The starting design is a 76-residue minibinder that sets three helices against a largely helical face of its target, a four helix bundle protein from candidate-phyla bacteria. All structures and binding effects here are predictions, not measurements.

Target: MDNTAFKRQLISRAFTFARNVIKLVDDFPSKRAAWVIADQLLRSATSIGANIMEAQAASSRKDFINFLNHALKSANETKFWLALAKDIAPRKREEIEKLLKEVDELARILGSSVKSLKKT

Starting binder: SGRRRYLRRLERRLKRKLTKLFAKRGKNVDFTKMTGLTLGQAFDAFADQVKKNGLDFFSVDILTDFFAILQDIIYN

Predicted structure:
């Protein structure tokens, strides 16, 4: 897969992931603990894509790596909040598990990219 | 509930800012007239309108603006 196709795939996955987390939180129960988790999920999930897009505009290799690492941190934070979401939104457990699989893949891609870029 | 009110506020802000995003590019798309959309459906409407208006969805320019809008409405 060439670099352009890889970037487009990553960008597309980040957009779709943010959309799916937003759809998930739209249907959370109305209790206060769900509110806290929904707010944190909105922040962390959309930060993945935001940092990936900042990386595309980076002017140096160091800044590019830093933005990808921030996207990775946001992906790992999203995994934490999704795991908590299983307890407070049990009716959404199957959807949450799908999102956990996707964000884990995004984290693996981002981590591998950062590791590869640091080798030189 | 307070959560539903918060999400509706985000939806309204997103629609207003997306209308401006298209206007900056010379496209007359009024997202505020698209009533009944959830926040998630506004994502779908954005992607659809990018395509309909001959804009490149994979443009760094457009998606950077889109995610900047999301960060703004969620964090502020």
């Amino acid at each position: 897969m060439d670099n352009t196709a890889f970037k487009r795939q990553l960008i597309s996955r980040a957009f779709t992931f943010a959309r799916n987390v937003i759809k998930l939180v739209d249907d959370f129960p109305s209790k206060r603990a769900a509110w806290v988790i929904a707010d944190q999920l909105l922040r962390s999930a959309t930060s993945i894509g935001a940092n990936i897009m900042e990386a595309q505009a980076a002017s140096s290799r160091k800044d590019f790596i830093n933005f990808l690492n921030h996207a990775l941190k946001s992906a790992n934070e999203t995994k934490f909040w999704l795991a908590l979401a299983k307890d407070i939104a049990p009716r959404k457990r199957e959807e949450i598990e799908k999102l956990l699989k996707e964000v884990d893949e995004l984290a693996r891609i981002l981590g591998s990219s950062v590791k590869s870029l640091k080798k030189t | 509930s307070g959560r539903r009110r918060y999400l509706r506020r985000l939806e309204r802000r997103l629609k207003r800012k997306l209308t401006k995003l298209f206007a900056k590019r010379g496209k007359n798309v009024d997202f505020t007239k698209m009533t009944g959309l959830t926040l998630g459906q506004a994502f779908d409407a954005f992607a659809d309108q990018v395509k309909k208006n001959g804009l490149d969805f994979f443009s760094v320019d457009i998606l950077t603006d889109f995610f900047a809008i999301l960060q703004d409405i969620i964090y502020n």

Binder helix 1 sits by target Trp35 and Asp39, helix 2 covers target Phe15, Arg19 and Ile22, and helix 3 runs along the target from Leu42 to Gln56, also reaching Phe15. Each mutant makes one substitution in the binder and is compared with the parent sequence, meaning the best design up to that point.

F43E replaces a helix 2 ring that rests against target Phe15, Ala18, Arg19 and Ile22. From what the model says, it likely diminishes binding greatly. Glu43 still meets target Phe15 and Arg19, but the other contacts go. The probable cost is putting a carboxylate on a mostly nonpolar patch, which new polar contacts elsewhere do not offset.

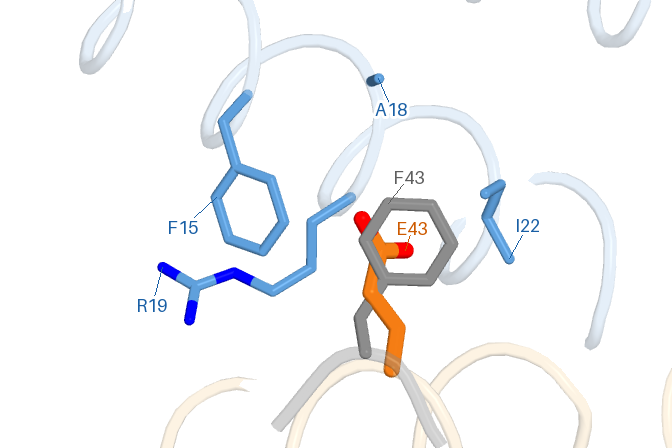
F43E beside target Phe15, Ala18, Arg19 and Ile22, with the old side chain gray, the new one orange and target residues blue. Here and below, any dashes link polar atoms that lie close in one sampled model; a bond that most other predictions lack is treated as absent in the text.

Y6P removes a helix 1 tyrosine that hydrogen-bonds to target Asp39. It is predicted to leave binding essentially unchanged. Pro6 makes no lasting contact, and binder Arg3 loses bonds to the target backbone. A new salt bridge from binder Asp56 to target Arg8 may compensate, or the lost bonds may be worth little.

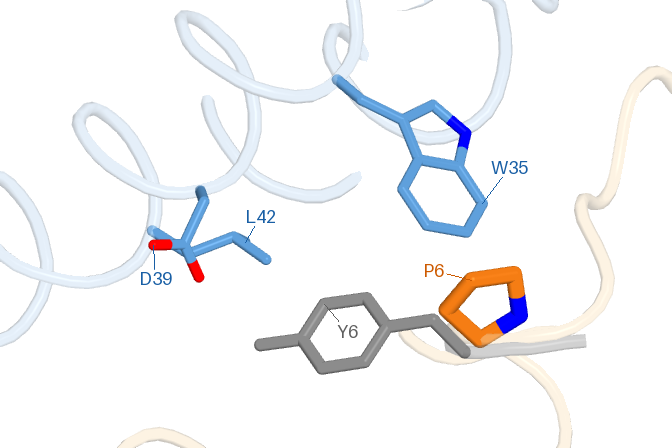
Y6P with target Trp35, Asp39 and Leu42.

G2S adds a small side chain where the binder only grazes target Trp35. The mutant is likely on par with the parent sequence. Ser2 hardly reaches that ring either, so the interface stays much the same.

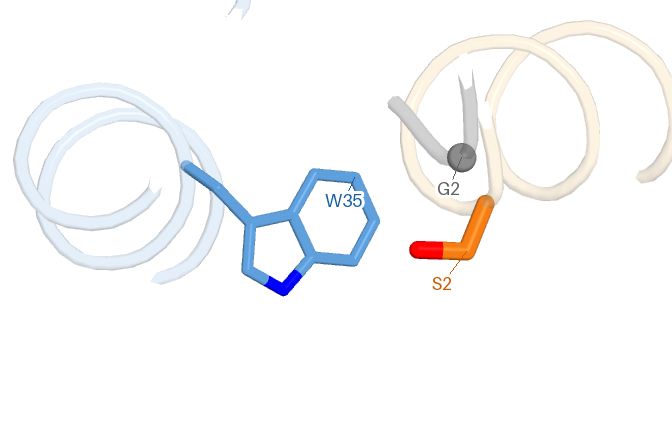
G2S next to target Trp35.

F66V shrinks a helix 3 residue that leans on target Phe15. Set against the parent sequence, its computed binding is indistinguishable. Val66 keeps the contact, while binder helix 2 trades some packing for hydrogen bonding to target Asp26. A ring seems unnecessary at this position.

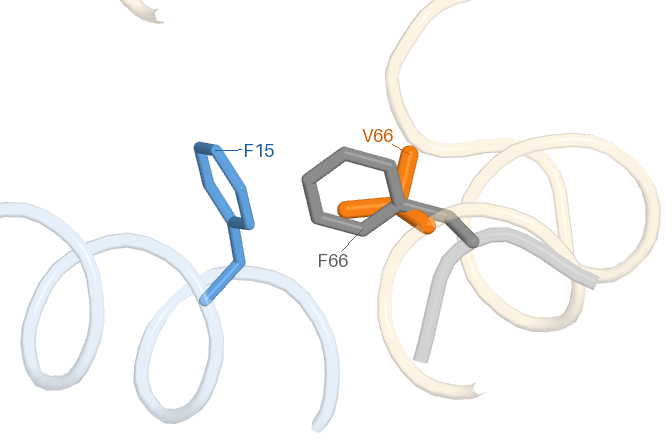
F66V next to target Phe15.

G2W puts a large aromatic in place of the glycine that skims target Trp35. When it is introduced, the modelled complex is about as tight as before. Trp2 lies against target Ser30, Ala34, Trp35 and Ala38 and bonds to the Ser30 backbone. Binder Arg3 loses its packing with target Trp35, though, so the gains and losses may cancel.

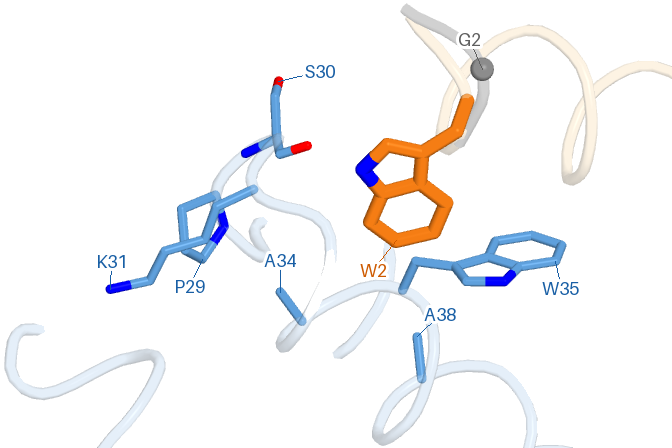
G2W among target Ser30, Ala34, Trp35 and Ala38.

R3L replaces a helix 1 arginine that hydrogen-bonds to the backbone of target Val25, Asp26 and Phe28 and rests on Phe28 and Trp35. The model suggests that it enhances binding, and this mutant becomes the parent sequence. Leu3 keeps the aromatic contacts without the hydrogen bonds, while binder Tyr6 gains target Leu42 and binder Leu7 gains target Val25. Binder Asp56 also pairs with target Arg8. Leucine plausibly suits this aromatic patch because there is no charge to strip of water.

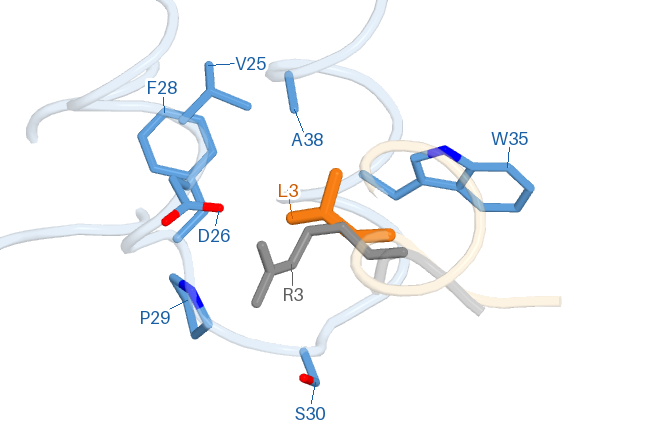
R3L with target Val25, Asp26, Phe28 and Trp35.

T64Y enlarges a helix 3 residue that just brushes target Met53. It leaves predicted binding about where it was. Tyr64 reaches target Met53, Glu54 and Ala57 and hydrogen-bonds to Glu54. The contacts alone do not explain why this brings no gain.

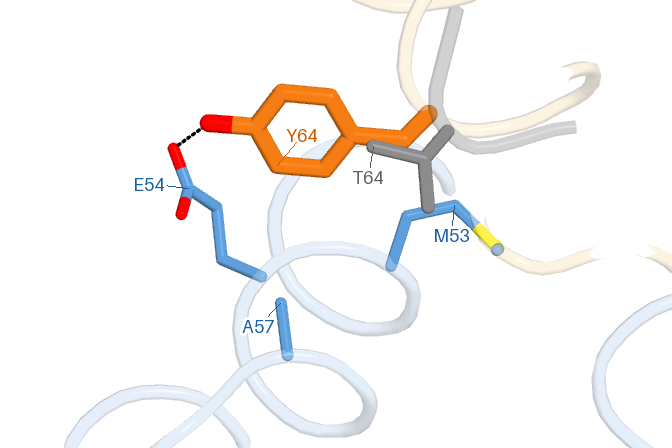
T64Y beside target Met53, Glu54 and Ala57.

L3W swaps the leucine lying on target Phe28 and Trp35 for an indole. The result is likely a binder equal to the parent sequence, so Leu3 stays. Trp3 touches target Val25, Trp35, Ala38 and Asp39 and bonds to the Val25 backbone. Binder Tyr6 and Leu7 give up some of their earlier contacts, which suggests the bulk mostly redistributes the packing of helix 1.

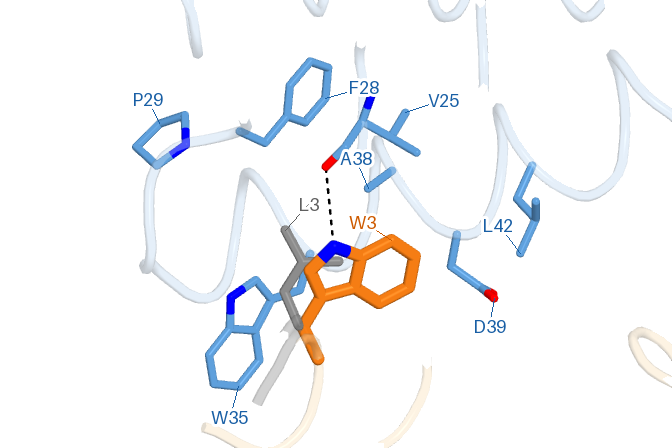
L3W among target Val25, Phe28, Trp35, Ala38 and Asp39.

Y75H alters the end of helix 3, where tyrosine lies along target Arg43 and hydrogen-bonds to target Ser47. Compared with the parent sequence, its predicted binding is much the same. His75 both touches and hydrogen-bonds to target Arg43, so one polar contact apparently stands in for another.

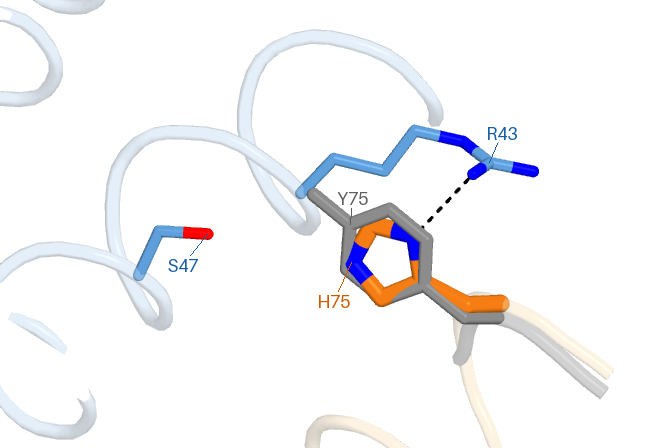
Y75H with target Arg43 and Ser47.

L7F enlarges the helix 1 leucine that contacts target Val25. With this substitution, the modelled complex is weaker. Phe7 touches target Val25 and Asp26, but binder Tyr6 loses target Trp35 and binder Gln71 loses its bond to target Ser47. The ring may be bulky enough to shift how the binder sits.

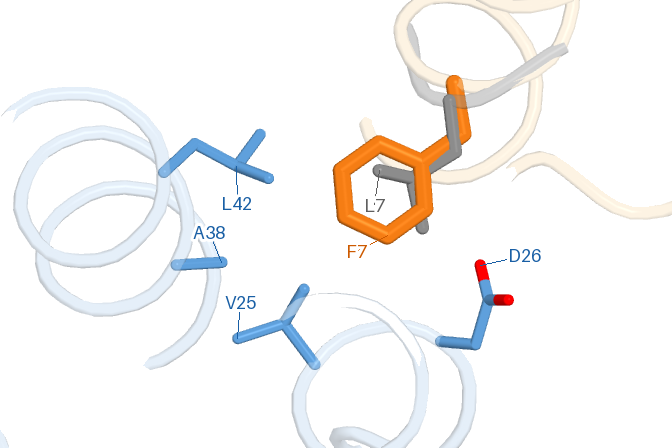
L7F near target Val25, Asp26, Ala38 and Leu42.

F67L trims a helix 3 ring nestled among target Phe15, Gly49, Ala50 and Met53. According to the model, it likely diminishes binding. Leu67 reaches the same residues, but binder Phe43, Phe46 and Val60 each lose packing. The target's small glycine and alanine presumably leave a hollow that leucine fills less well.

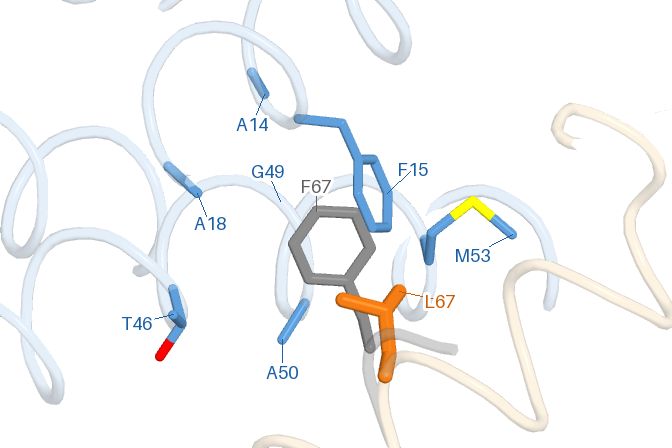
F67L among target Phe15, Gly49, Ala50 and Met53.

L63M changes a helix 3 leucine that sits against target Ile11 and Met53. It is predicted to strengthen binding and is carried forward with R3L. Met63 keeps both contacts and adds target Phe15, while binder Phe58 gains target Ile11 and binder Phe67 gains target Ala14. A flexible, unbranched chain probably lets this hydrophobic cluster settle more closely.

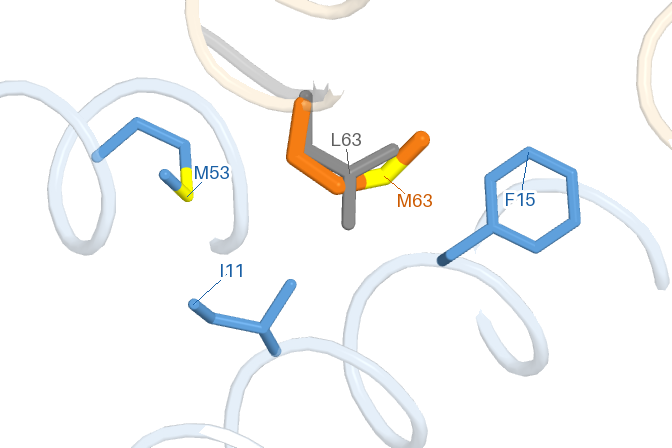
L63M with target Ile11, Phe15 and Met53.

L70R puts a charge where a helix 3 leucine covers target Thr46. This is likely a far poorer binder than the parent sequence. Arg70 hydrogen-bonds to target Thr46 and the Arg43 backbone, but binder Gln71 loses its own bond to Thr46, and binder Phe43 and Phe67 lose some packing. Partly burying a positive charge near target Arg43 may cost much more than the new bonds return.

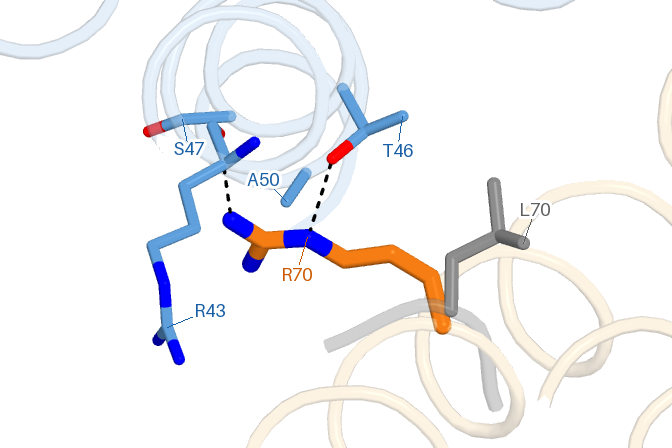
L70R beside target Arg43, Thr46, Ser47 and Ala50.

I74L moves the branch point of a helix 3 side chain touching target Leu42, Arg43 and Thr46. Its computed binding cannot be told apart from that of the parent sequence. Leu74 meets the same residues and adds a backbone hydrogen bond to target Arg43, so either aliphatic shape seems to serve.

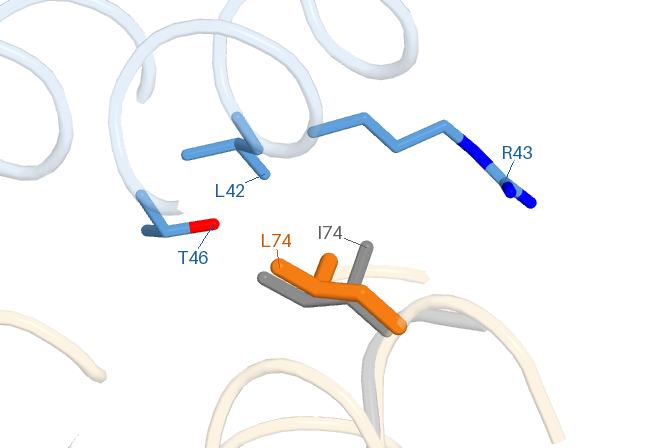
I74L with target Leu42, Arg43 and Thr46.

F67W expands the ring that now contacts target Ala14, Phe15, Gly49, Ala50 and Met53. Once it is introduced, the complex is expected to be weaker. Trp67 retains all of these and adds target Ala18 and Thr46, so lost contacts are not the explanation. Taken with F67L, this suggests a hollow sized for phenylalanine.

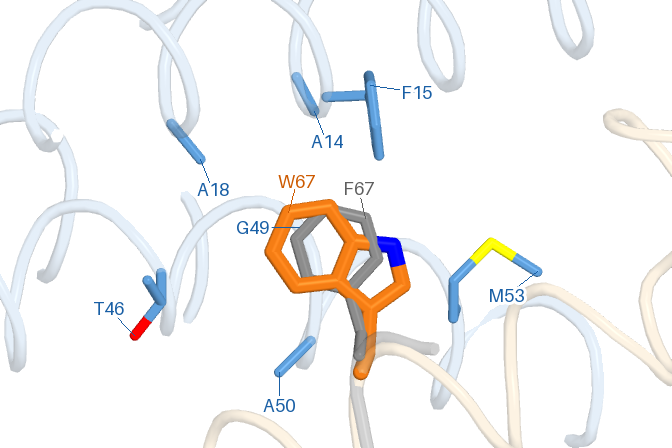
F67W among target Ala14, Phe15, Ala18, Thr46, Gly49, Ala50 and Met53.

M63F places a ring where methionine meets target Ile11, Phe15 and Met53. Going by the model, it likely reduces binding. Phe63 has the same partners, but the contacts that binder Phe58 and Phe67 gained with methionine disappear. That fits the idea that a pliable chain suits this site better than a branched or rigid one.

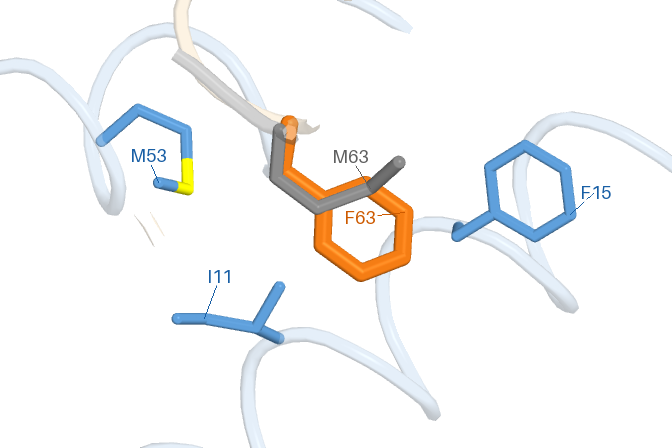
M63F with target Ile11, Phe15 and Met53.

F43V shortens the helix 2 residue lying across target Phe15, Ala18, Arg19 and Ile22. It strengthens predicted binding and joins the parent sequence. Val43 touches only target Phe15 and Arg19, and binder Phe67 now reaches target Ala18, perhaps because it has more room. Glutamate kept the same partners as valine and fared far worse in the starting background, so the position appears to favor a side chain that is both compact and nonpolar.

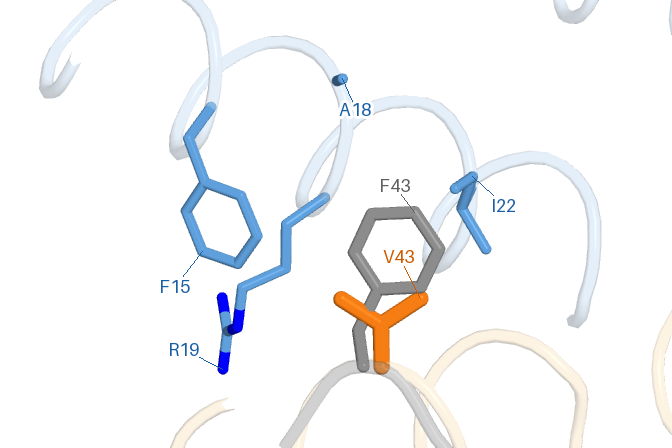
F43V beside target Phe15, Ala18, Arg19 and Ile22.

The best design overall carries R3L, L63M and F43V. It is predicted to bind far better than the start, and its interface is modelled with confidence.

Final binder: SGLRRYLRRLERRLKRKLTKLFAKRGKNVDFTKMTGLTLGQAVDAFADQVKKNGLDFFSVDIMTDFFAILQDIIYN

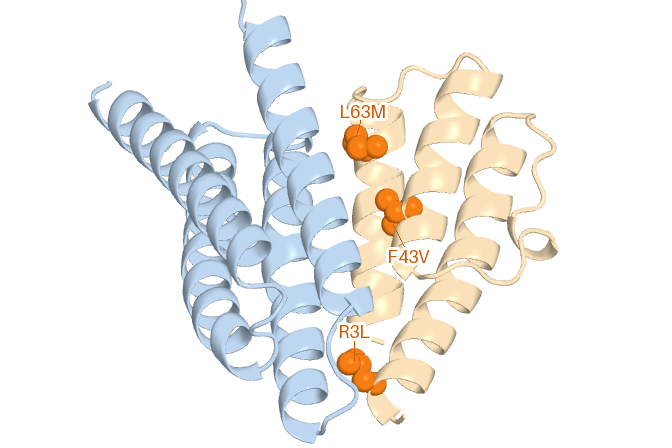
The final complex, with the target pale blue, the binder pale orange and the side chains changed by R3L, F43V and L63M as orange spheres.

For this target, the predictions favor a closely fitted hydrophobic cluster around its Phe15 and Met53. On the binder, that means phenylalanine at 67, flexible methionine at 63 and compact valine at 43, with Leu70 covering target Thr46 nearby. Helix 1 does best with a hydrophobic residue at 3, against target Trp35, and leucine rather than phenylalanine at 7. In the final model, salt bridges flank the cluster, from binder Asp44 to target Arg19 and Lys23 and from binder Asp56 to target Arg8, though no mutant tests them directly.

Binder positions 2, 6, 64, 66, 74 and 75 tolerate the substitutions tried without benefiting from them. The predictions argue against glutamate at 43, arginine at 70, a ring at 63, and leucine or tryptophan at 67. They favor side chains that fit alongside their neighbors over those that simply touch more of the target.